The target is a bacterial DUF5615 domain-containing protein.

Target sequence: MIVLDHNIPEDQAEQLRRRRTHFRQIGFEVGRPEWDDQQEILRFLHATKQITFFTRDLGFFRAPLRHANYCLVVLTVPVLETAHYVSKLLRHPHFNTRAKRNGKVMKVSTKNINFWEIGRQRQSTARW

Starting minibinder sequence: LSRSKLEVYEVFARLARRKGYDHVAEFLRREFEAAPDNPDLFRRLAAAAERFEAGGDAIPEVESLFDELGLPKARRIMVQLLYRIRA

Predicted starting complex, target first:
Amino acid sequence: MIVLDHNIPEDQAEQLRRRRTHFRQIGFEVGRPEWDDQQEILRFLHATKQITFFTRDLGFFRAPLRHANYCLVVLTVPVLETAHYVSKLLRHPHFNTRAKRNGKVMKVSTKNINFWEIGRQRQSTARW
Amino acid sequence: LSRSKLEVYEVFARLARRKGYDHVAEFLRREFEAAPDNPDLFRRLAAAAERFEAGGDAIPEVESLFDELGLPKARRIMVQLLYRIRA
Repeated sequence: MIVLDHNIPEDQAEQLRRRRTHFRQIGFEVGRPEWDDQQEILRFLHATKQITFFTRDLGFFRAPLRHANYCLVVLTVPVLETAHYVSKLLRHPHFNTRAKRNGKVMKVSTKNINFWEIGRQRQSTARW
Repeated sequence: LSRSKLEVYEVFARLARRKGYDHVAEFLRREFEAAPDNPDLFRRLAAAAERFEAGGDAIPEVESLFDELGLPKARRIMVQLLYRIRA
């Protein structure tokens, strides 16, 4: 299941809907509009399992946040390119299934994908 | 809630409840309670919400009115709500 943070703009969420990406968003289908606490979001992700979470908050790009139950994806691309890079990640050969994403904390930029994964101390890099 | 704020709240609450977003309506109620009283802006916002409910394109006007009210979080949540209702 795909979950968008509240900081993903609605025009980008609409582009994802037009691309037939099924998702839920913090404040509407998940949690409440008042949710802005990283720990509330992480507890939800841990309990629900099998979620790929997309955010623009760099505070989620931290190796200790890795967990087998979910994937964290921090988007550092220009805000107007958010939907394009969400779609691009979801079709990437190394990350195109939940099983391939689970256990990772990822930072997506226009140039590459940096990530930590369970069982590795060092950060890895994937090309687009 | 003042009378003008209540008019706006009732339209948005009706819209949110149809999609099962009662918690969004509750959030907006609290935002309107905290907002400065501006009867003309809230009346214009209620009218825009009613036009949207009737099938009109009112999202840009709602965005502009929330900008005038100075409620950036409520603005974001409201725009997201209206797009979900239209969908």

All structures and effects on binding reported here come from computation, not experiment.

The first mutant, p.Gln80Asn/p.Tyr83Arg/p.Arg84His, scores below the starting design. In binder helix 5, Asn80 preserves the glutamine's packing and Arg83 adds a salt bridge to target Glu14. His84 hydrogen-bonds to target Arg17 but gives up contacts with target Glu10, Gln25, Phe28 and Glu29, a loss that may outweigh the gains.

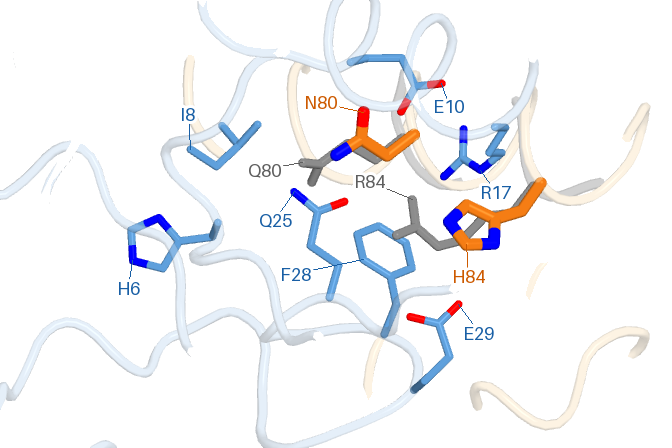
Mutations p.Arg84His and p.Gln80Asn near target Glu10, Arg17 and Phe28, with old side chains gray, new ones orange and target residues blue. The close-ups each come from a single predicted structure, whose polar contacts are dashed; some don't hold up in repeat predictions, and the text doesn't count them.

With p.Tyr21Asn/p.Tyr83Lys/p.Arg84Trp, predicted affinity falls sharply. The binder cannot be placed reliably, so its new contacts are unknown. Its loop residue Tyr21 and helix 5 residue Arg84 both engage target Phe28 and Glu29 in the starting design, and replacing them together may undermine that patch.

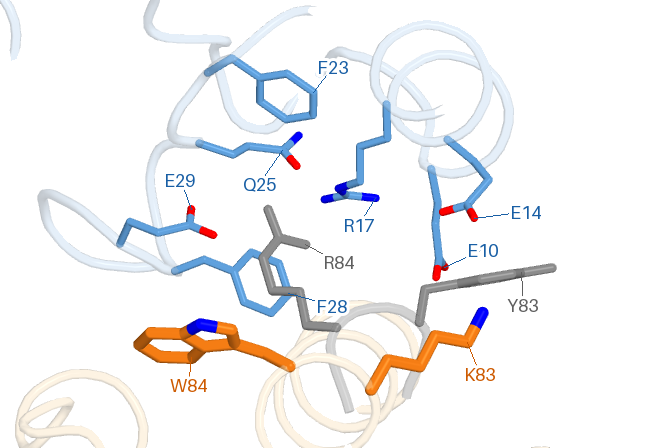
Mutations p.Arg84Trp and p.Tyr83Lys with target Glu10, Glu14, Phe28 and Glu29.

The modelled interaction gets weaker with p.Arg17Tyr in binder helix 1. Neither side chain steadily touches the target, and the only changes elsewhere are added contacts with target His6 and Pro33, so the contacts do not explain the result.

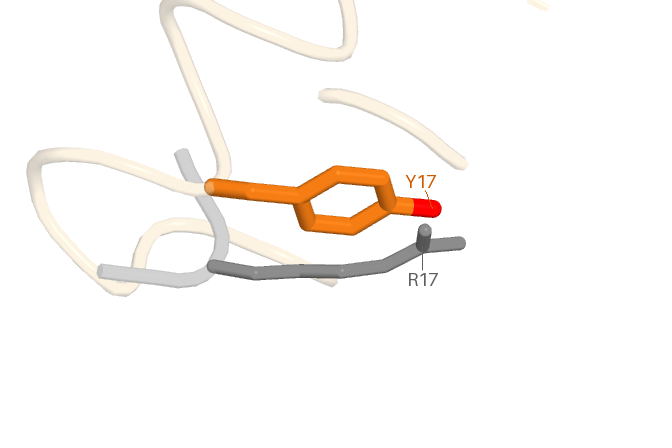
Mutation p.Arg17Tyr, with no target residue near enough to draw.

Mutant p.Lys73Asn/p.Leu81Tyr/p.Tyr83Asn scores far below the starting design, and its bound position is uncertain. The original helix 5 residues respectively hydrogen-bond to the backbone of target Pro33, lie against target Phe28 and rest on target Glu10. Disturbing any of these could be responsible.

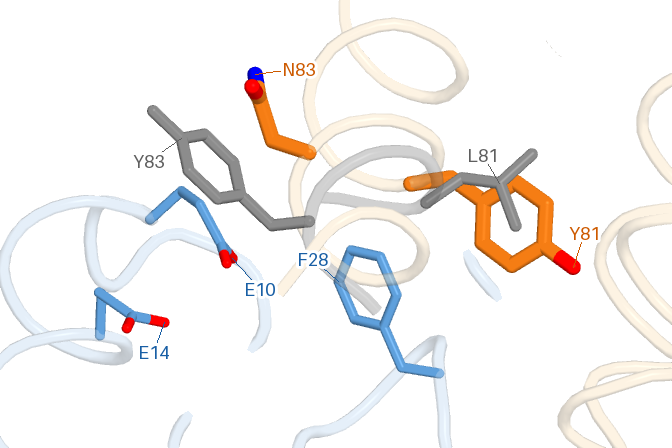
Mutations p.Leu81Tyr and p.Tyr83Asn with target Glu10, Glu14 and Phe28.

With p.Tyr21Phe/p.Glu63Arg/p.Gln80Asn, predicted affinity rises, and this mutant becomes the current lead. Binder Phe21 stays against target Phe28 but, lacking a hydroxyl, loses the hydrogen bond to target Glu29. The charge reversal in helix 4 lets Arg63 form a salt bridge with target Glu10, which also gains binder Arg75 as a partner and loses Arg84. The shorter amide of Asn80 now hydrogen-bonds to target Arg17 and Gln25. These new polar contacts plausibly help, although no mutation is isolated.

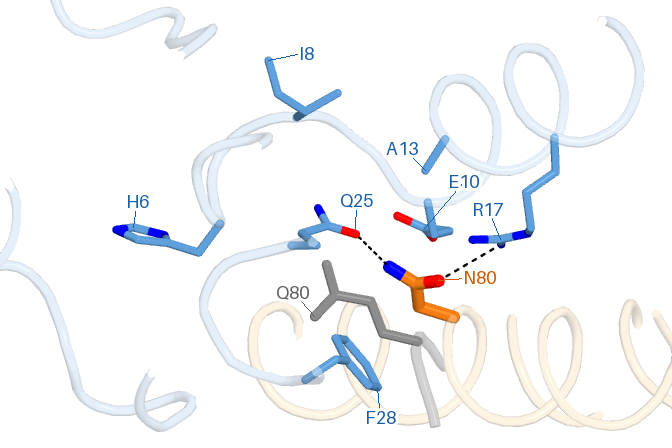
Mutation p.Gln80Asn among target Glu10, Arg17, Gln25 and Phe28.

Mutant p.Arg3Glu/p.Arg17Tyr/p.Phe21Tyr scores below the current lead. Binder Tyr21 recovers its hydrogen bond to target Glu29, while Asn80 loses its bond to target Arg17. Neither helix 1 position makes lasting target contact, although p.Arg17Tyr, already unfavorable alone, may contribute.

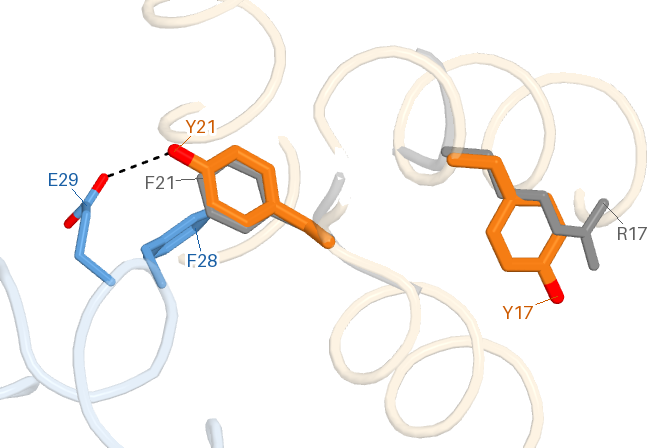
Mutations p.Phe21Tyr and p.Arg17Tyr with target Phe28 and Glu29.

For p.Phe21Tyr/p.Leu41Ala/p.Asn80Arg, the modelled interaction gets weaker. Binder Tyr21 again bonds to target Glu29, and position 41 in helix 3 stays out of contact. Arg80 trades the hydrogen bonds to target Arg17 and Gln25 for bonds to the backbone of target His6 and Ile8. It also pairs with target Glu10 while binder Arg63 and Arg75 lose their salt bridges, suggesting competition for one carboxylate.

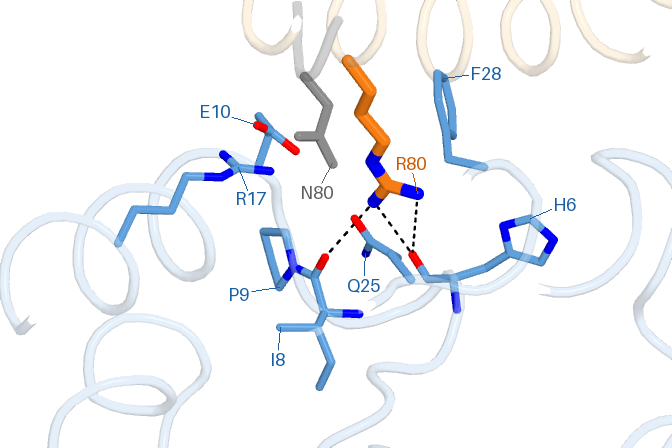
Mutation p.Asn80Arg beside target His6, Ile8, Glu10 and Phe28.

Predicted affinity falls with p.Leu1Gln/p.Glu26Arg/p.Asn80Arg. Binder Arg80 makes the same contacts as in the preceding mutant, again replacing Arg63 and Arg75 at target Glu10. Reversing the charge at position 26 in helix 2 removes a salt bridge to target Arg32, while position 1 remains off the interface. A new salt bridge from binder Lys73 to target Asp36 apparently does not compensate.

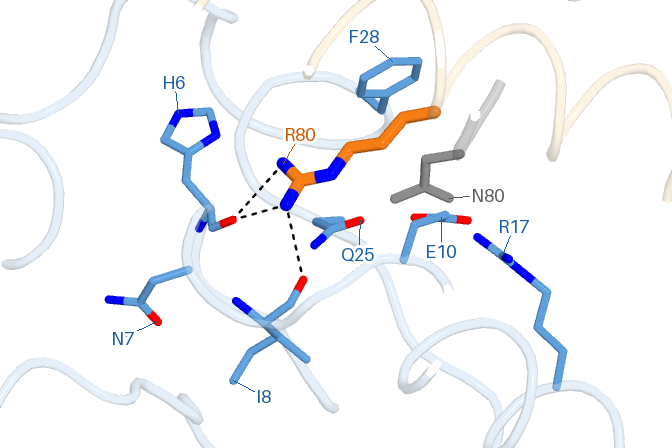
Mutation p.Asn80Arg with target His6, Ile8, Glu10 and Gln25.

Mutant p.Leu6Gln/p.Phe27Tyr/p.Ile77Phe scores far above the current lead and replaces it. In helix 5, Phe77 retains the isoleucine's contacts with target Phe28 and Pro33 and extends to target His6 and Gly27. Binder Leu81 regains contact with target Phe28, though Glu26 loses its salt bridge. Tyr27 in helix 2 lies against target Pro33 and Glu34 as the phenylalanine does, and position 6 has no steady partner. Broader packing by the Phe77 ring is the likeliest explanation, but it is not tested alone.

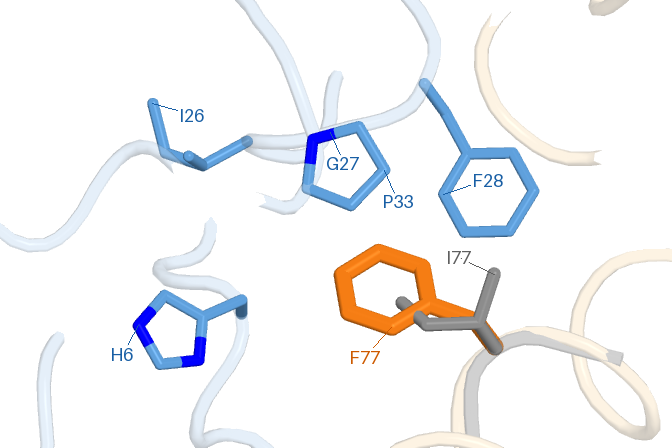
Mutation p.Ile77Phe among target His6, Gly27, Phe28 and Pro33.

The modelled interaction gets stronger with p.Arg3Glu, which is carried forward in the current lead. This helix 1 position has no stable target contact before or after, leaving the gain unexplained. Its earlier appearance in a lower-scoring triple mutant shows how little a combination says about each member.

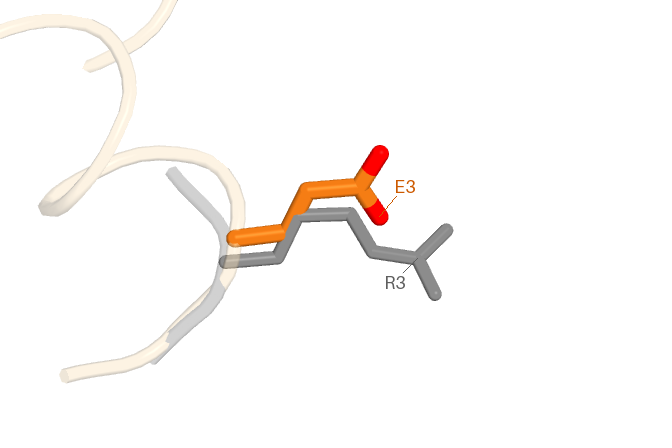
Mutation p.Arg3Glu, with no target residue within drawing range.

With p.His23Tyr/p.Arg30Ile/p.Asn80His, predicted affinity falls steeply, and no dependable binding arrangement emerges. In the current lead, His23 hydrogen-bonds to the backbone of target Gly27 and Phe28, Arg30 pairs with target Glu34, and Asn80 bonds to target Arg17 and Gln25. This mutant cannot separate the effects of altering these polar groups.

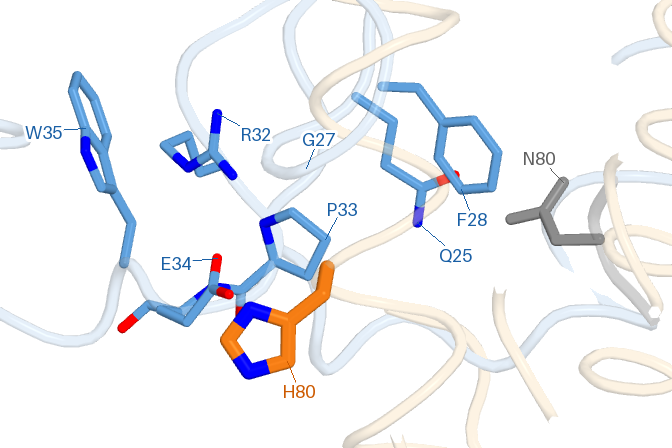
Mutation p.Asn80His, overlaid on the earlier design's pose, with target Gln25, Gly27, Phe28 and Pro33.

Mutant p.Asn80Leu scores far below the current lead. Leucine is similar in size and still touches target Glu10 and Phe28, but its side chain cannot hydrogen-bond to target Arg17 or Gln25. Binder Arg86 also loses a salt bridge to target Glu14. Packing alone therefore seems insufficient at this polar site.

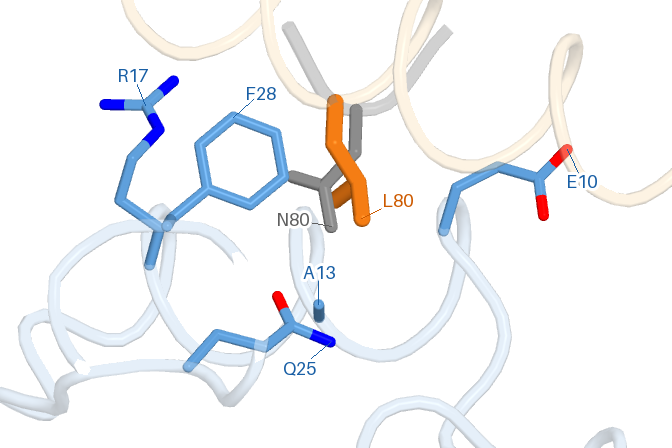
Mutation p.Asn80Leu near target Glu10, Arg17, Gln25 and Phe28.

For p.Arg75Lys in helix 5, the modelled interaction gets weaker. Lysine keeps the charge but only grazes target Glu10, and binder Asn80 loses its bond to target Arg17, although Arg84 gains one to target Gln25. The salt bridge to target Glu10 probably depends on arginine's longer reach and broad guanidinium group.

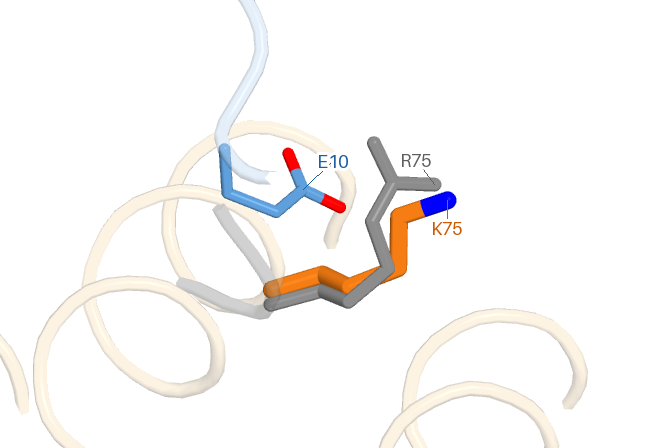
Mutation p.Arg75Lys beside target Glu10.

Predicted affinity falls markedly with p.Tyr83Asn. In the current lead the tyrosine spans target Glu10 and Glu14, whereas the smaller asparagine reaches only the latter. Binder Asn80, one helical turn away, also loses its hydrogen bonds to target Arg17 and Gln25, suggesting that the ring helps seat this part of helix 5.

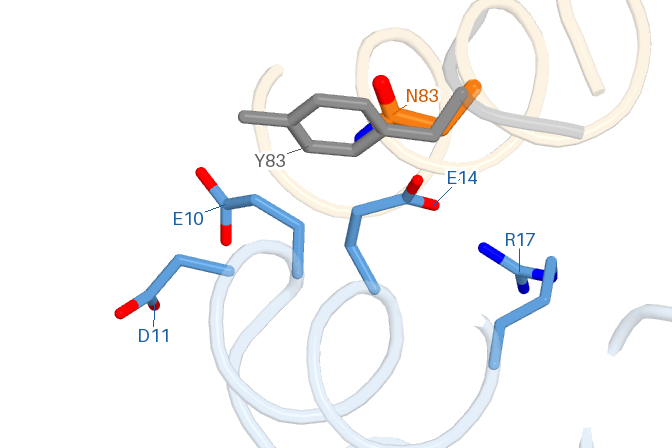
Mutation p.Tyr83Asn with target Glu10, Glu14 and Arg17.

Mutant p.Phe77Val/p.Arg84His/p.Arg86His scores far below the current lead. The small Val77 loses target His6 and Gly27 and scarcely reaches target Phe28 and Pro33. His84 exchanges a salt bridge to target Glu29 for hydrogen bonds to that residue and target Arg17, and His86 no longer pairs with target Glu14. Binder Lys73 and Asn80 lose their hydrogen bonds too, consistent with a general loosening along helix 5.

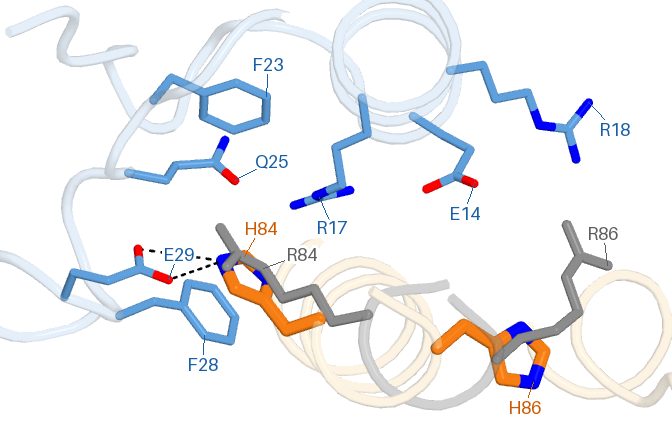
Mutations p.Arg84His and p.Arg86His near target Glu14, Arg17, Phe28 and Glu29.

With p.Arg63Phe/p.Arg75Lys/p.Arg84Glu, the modelled interaction gets much weaker, and the complex is too uncertain to assign contacts. Each replaced arginine forms a salt bridge in the current lead, Arg63 and Arg75 with target Glu10 and Arg84 with target Glu29. Lost charge pairing is a plausible cause, and Glu84 may also repel target Glu29.

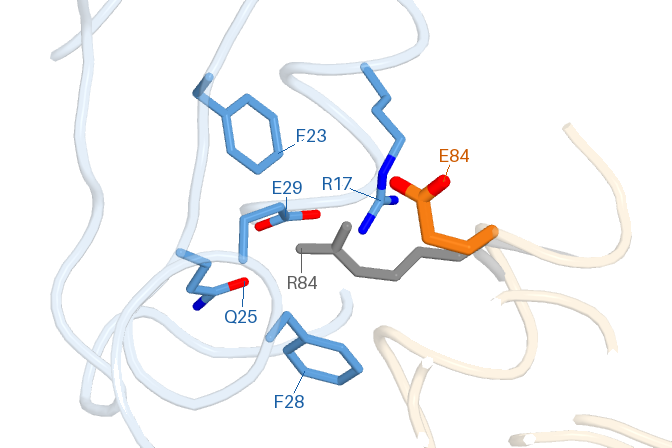
Mutation p.Arg84Glu, overlaid on the earlier design's pose, with target Arg17, Phe28 and Glu29.

For p.His23Tyr in helix 2, predicted affinity falls sharply, and the binder has no well-defined placement. Histidine hydrogen-bonds to the backbone of target Gly27 and Phe28 while resting against target Arg32, a geometry the longer tyrosine probably cannot reproduce. This mutation alone could account for the decline of the earlier triple mutant containing it.

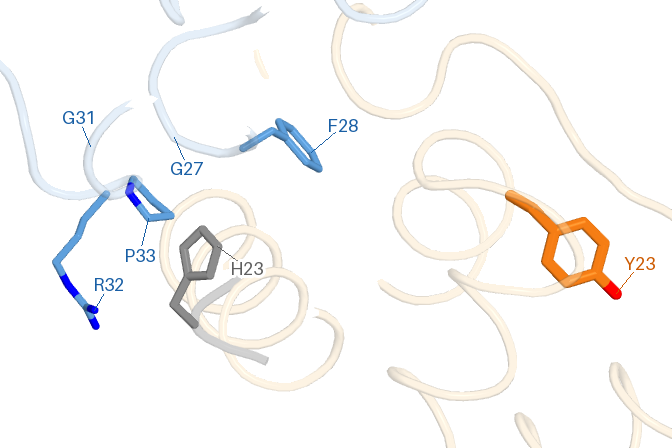
Mutation p.His23Tyr, overlaid on the earlier design's pose, with target Gly27, Phe28 and Arg32.

The best design overall carries p.Arg3Glu/p.Leu6Gln/p.Tyr21Phe/p.Phe27Tyr/p.Glu63Arg/p.Ile77Phe/p.Gln80Asn. It scores far above the starting design, and its interface is confidently predicted.

Final sequence: LSESKQEVYEVFARLARRKGFDHVAEYLRREFEAAPDNPDLFRRLAAAAERFEAGGDAIPEVRSLFDELGLPKARRFMVNLLYRIRA

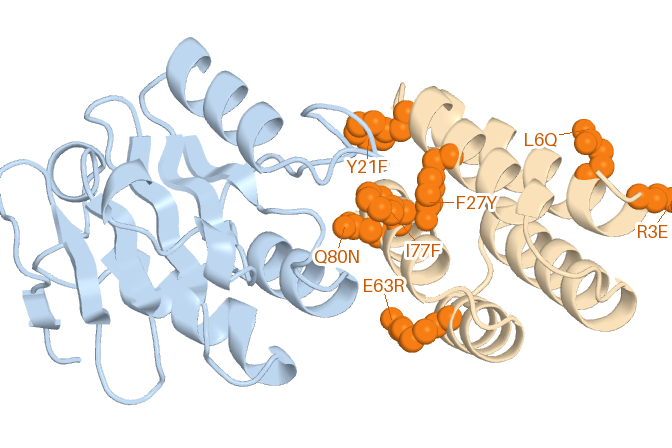
The final complex, with the target pale blue, the binder pale orange and side chains that differ from the start as orange spheres.

The predictions favor a binder that surrounds target Phe28 with nonpolar side chains, here Phe21, Val24, Phe77 and Leu81, with the ring at position 77 also reaching target His6 and Pro33. They favor arginines at binder positions 63 and 75 for target Glu10, at 84 for target Glu29 and at 86 for target Glu14. Single mutations give the clearest support for the binder's His23 against the target backbone, Asn80 as a compact partner for target Arg17 and Gln25, Tyr83 across target Glu10 and Glu14, and Arg75 over lysine. Away from the interface, glutamate is preferred to arginine at binder position 3 and tyrosine is disfavored at 17, for reasons the contacts do not reveal. At the binder's interface, the predictions argue against tyrosine at 23, leucine at 80 and asparagine at 83, and, from combined mutants only, against arginine at 80, valine at 77 and replacing Arg84.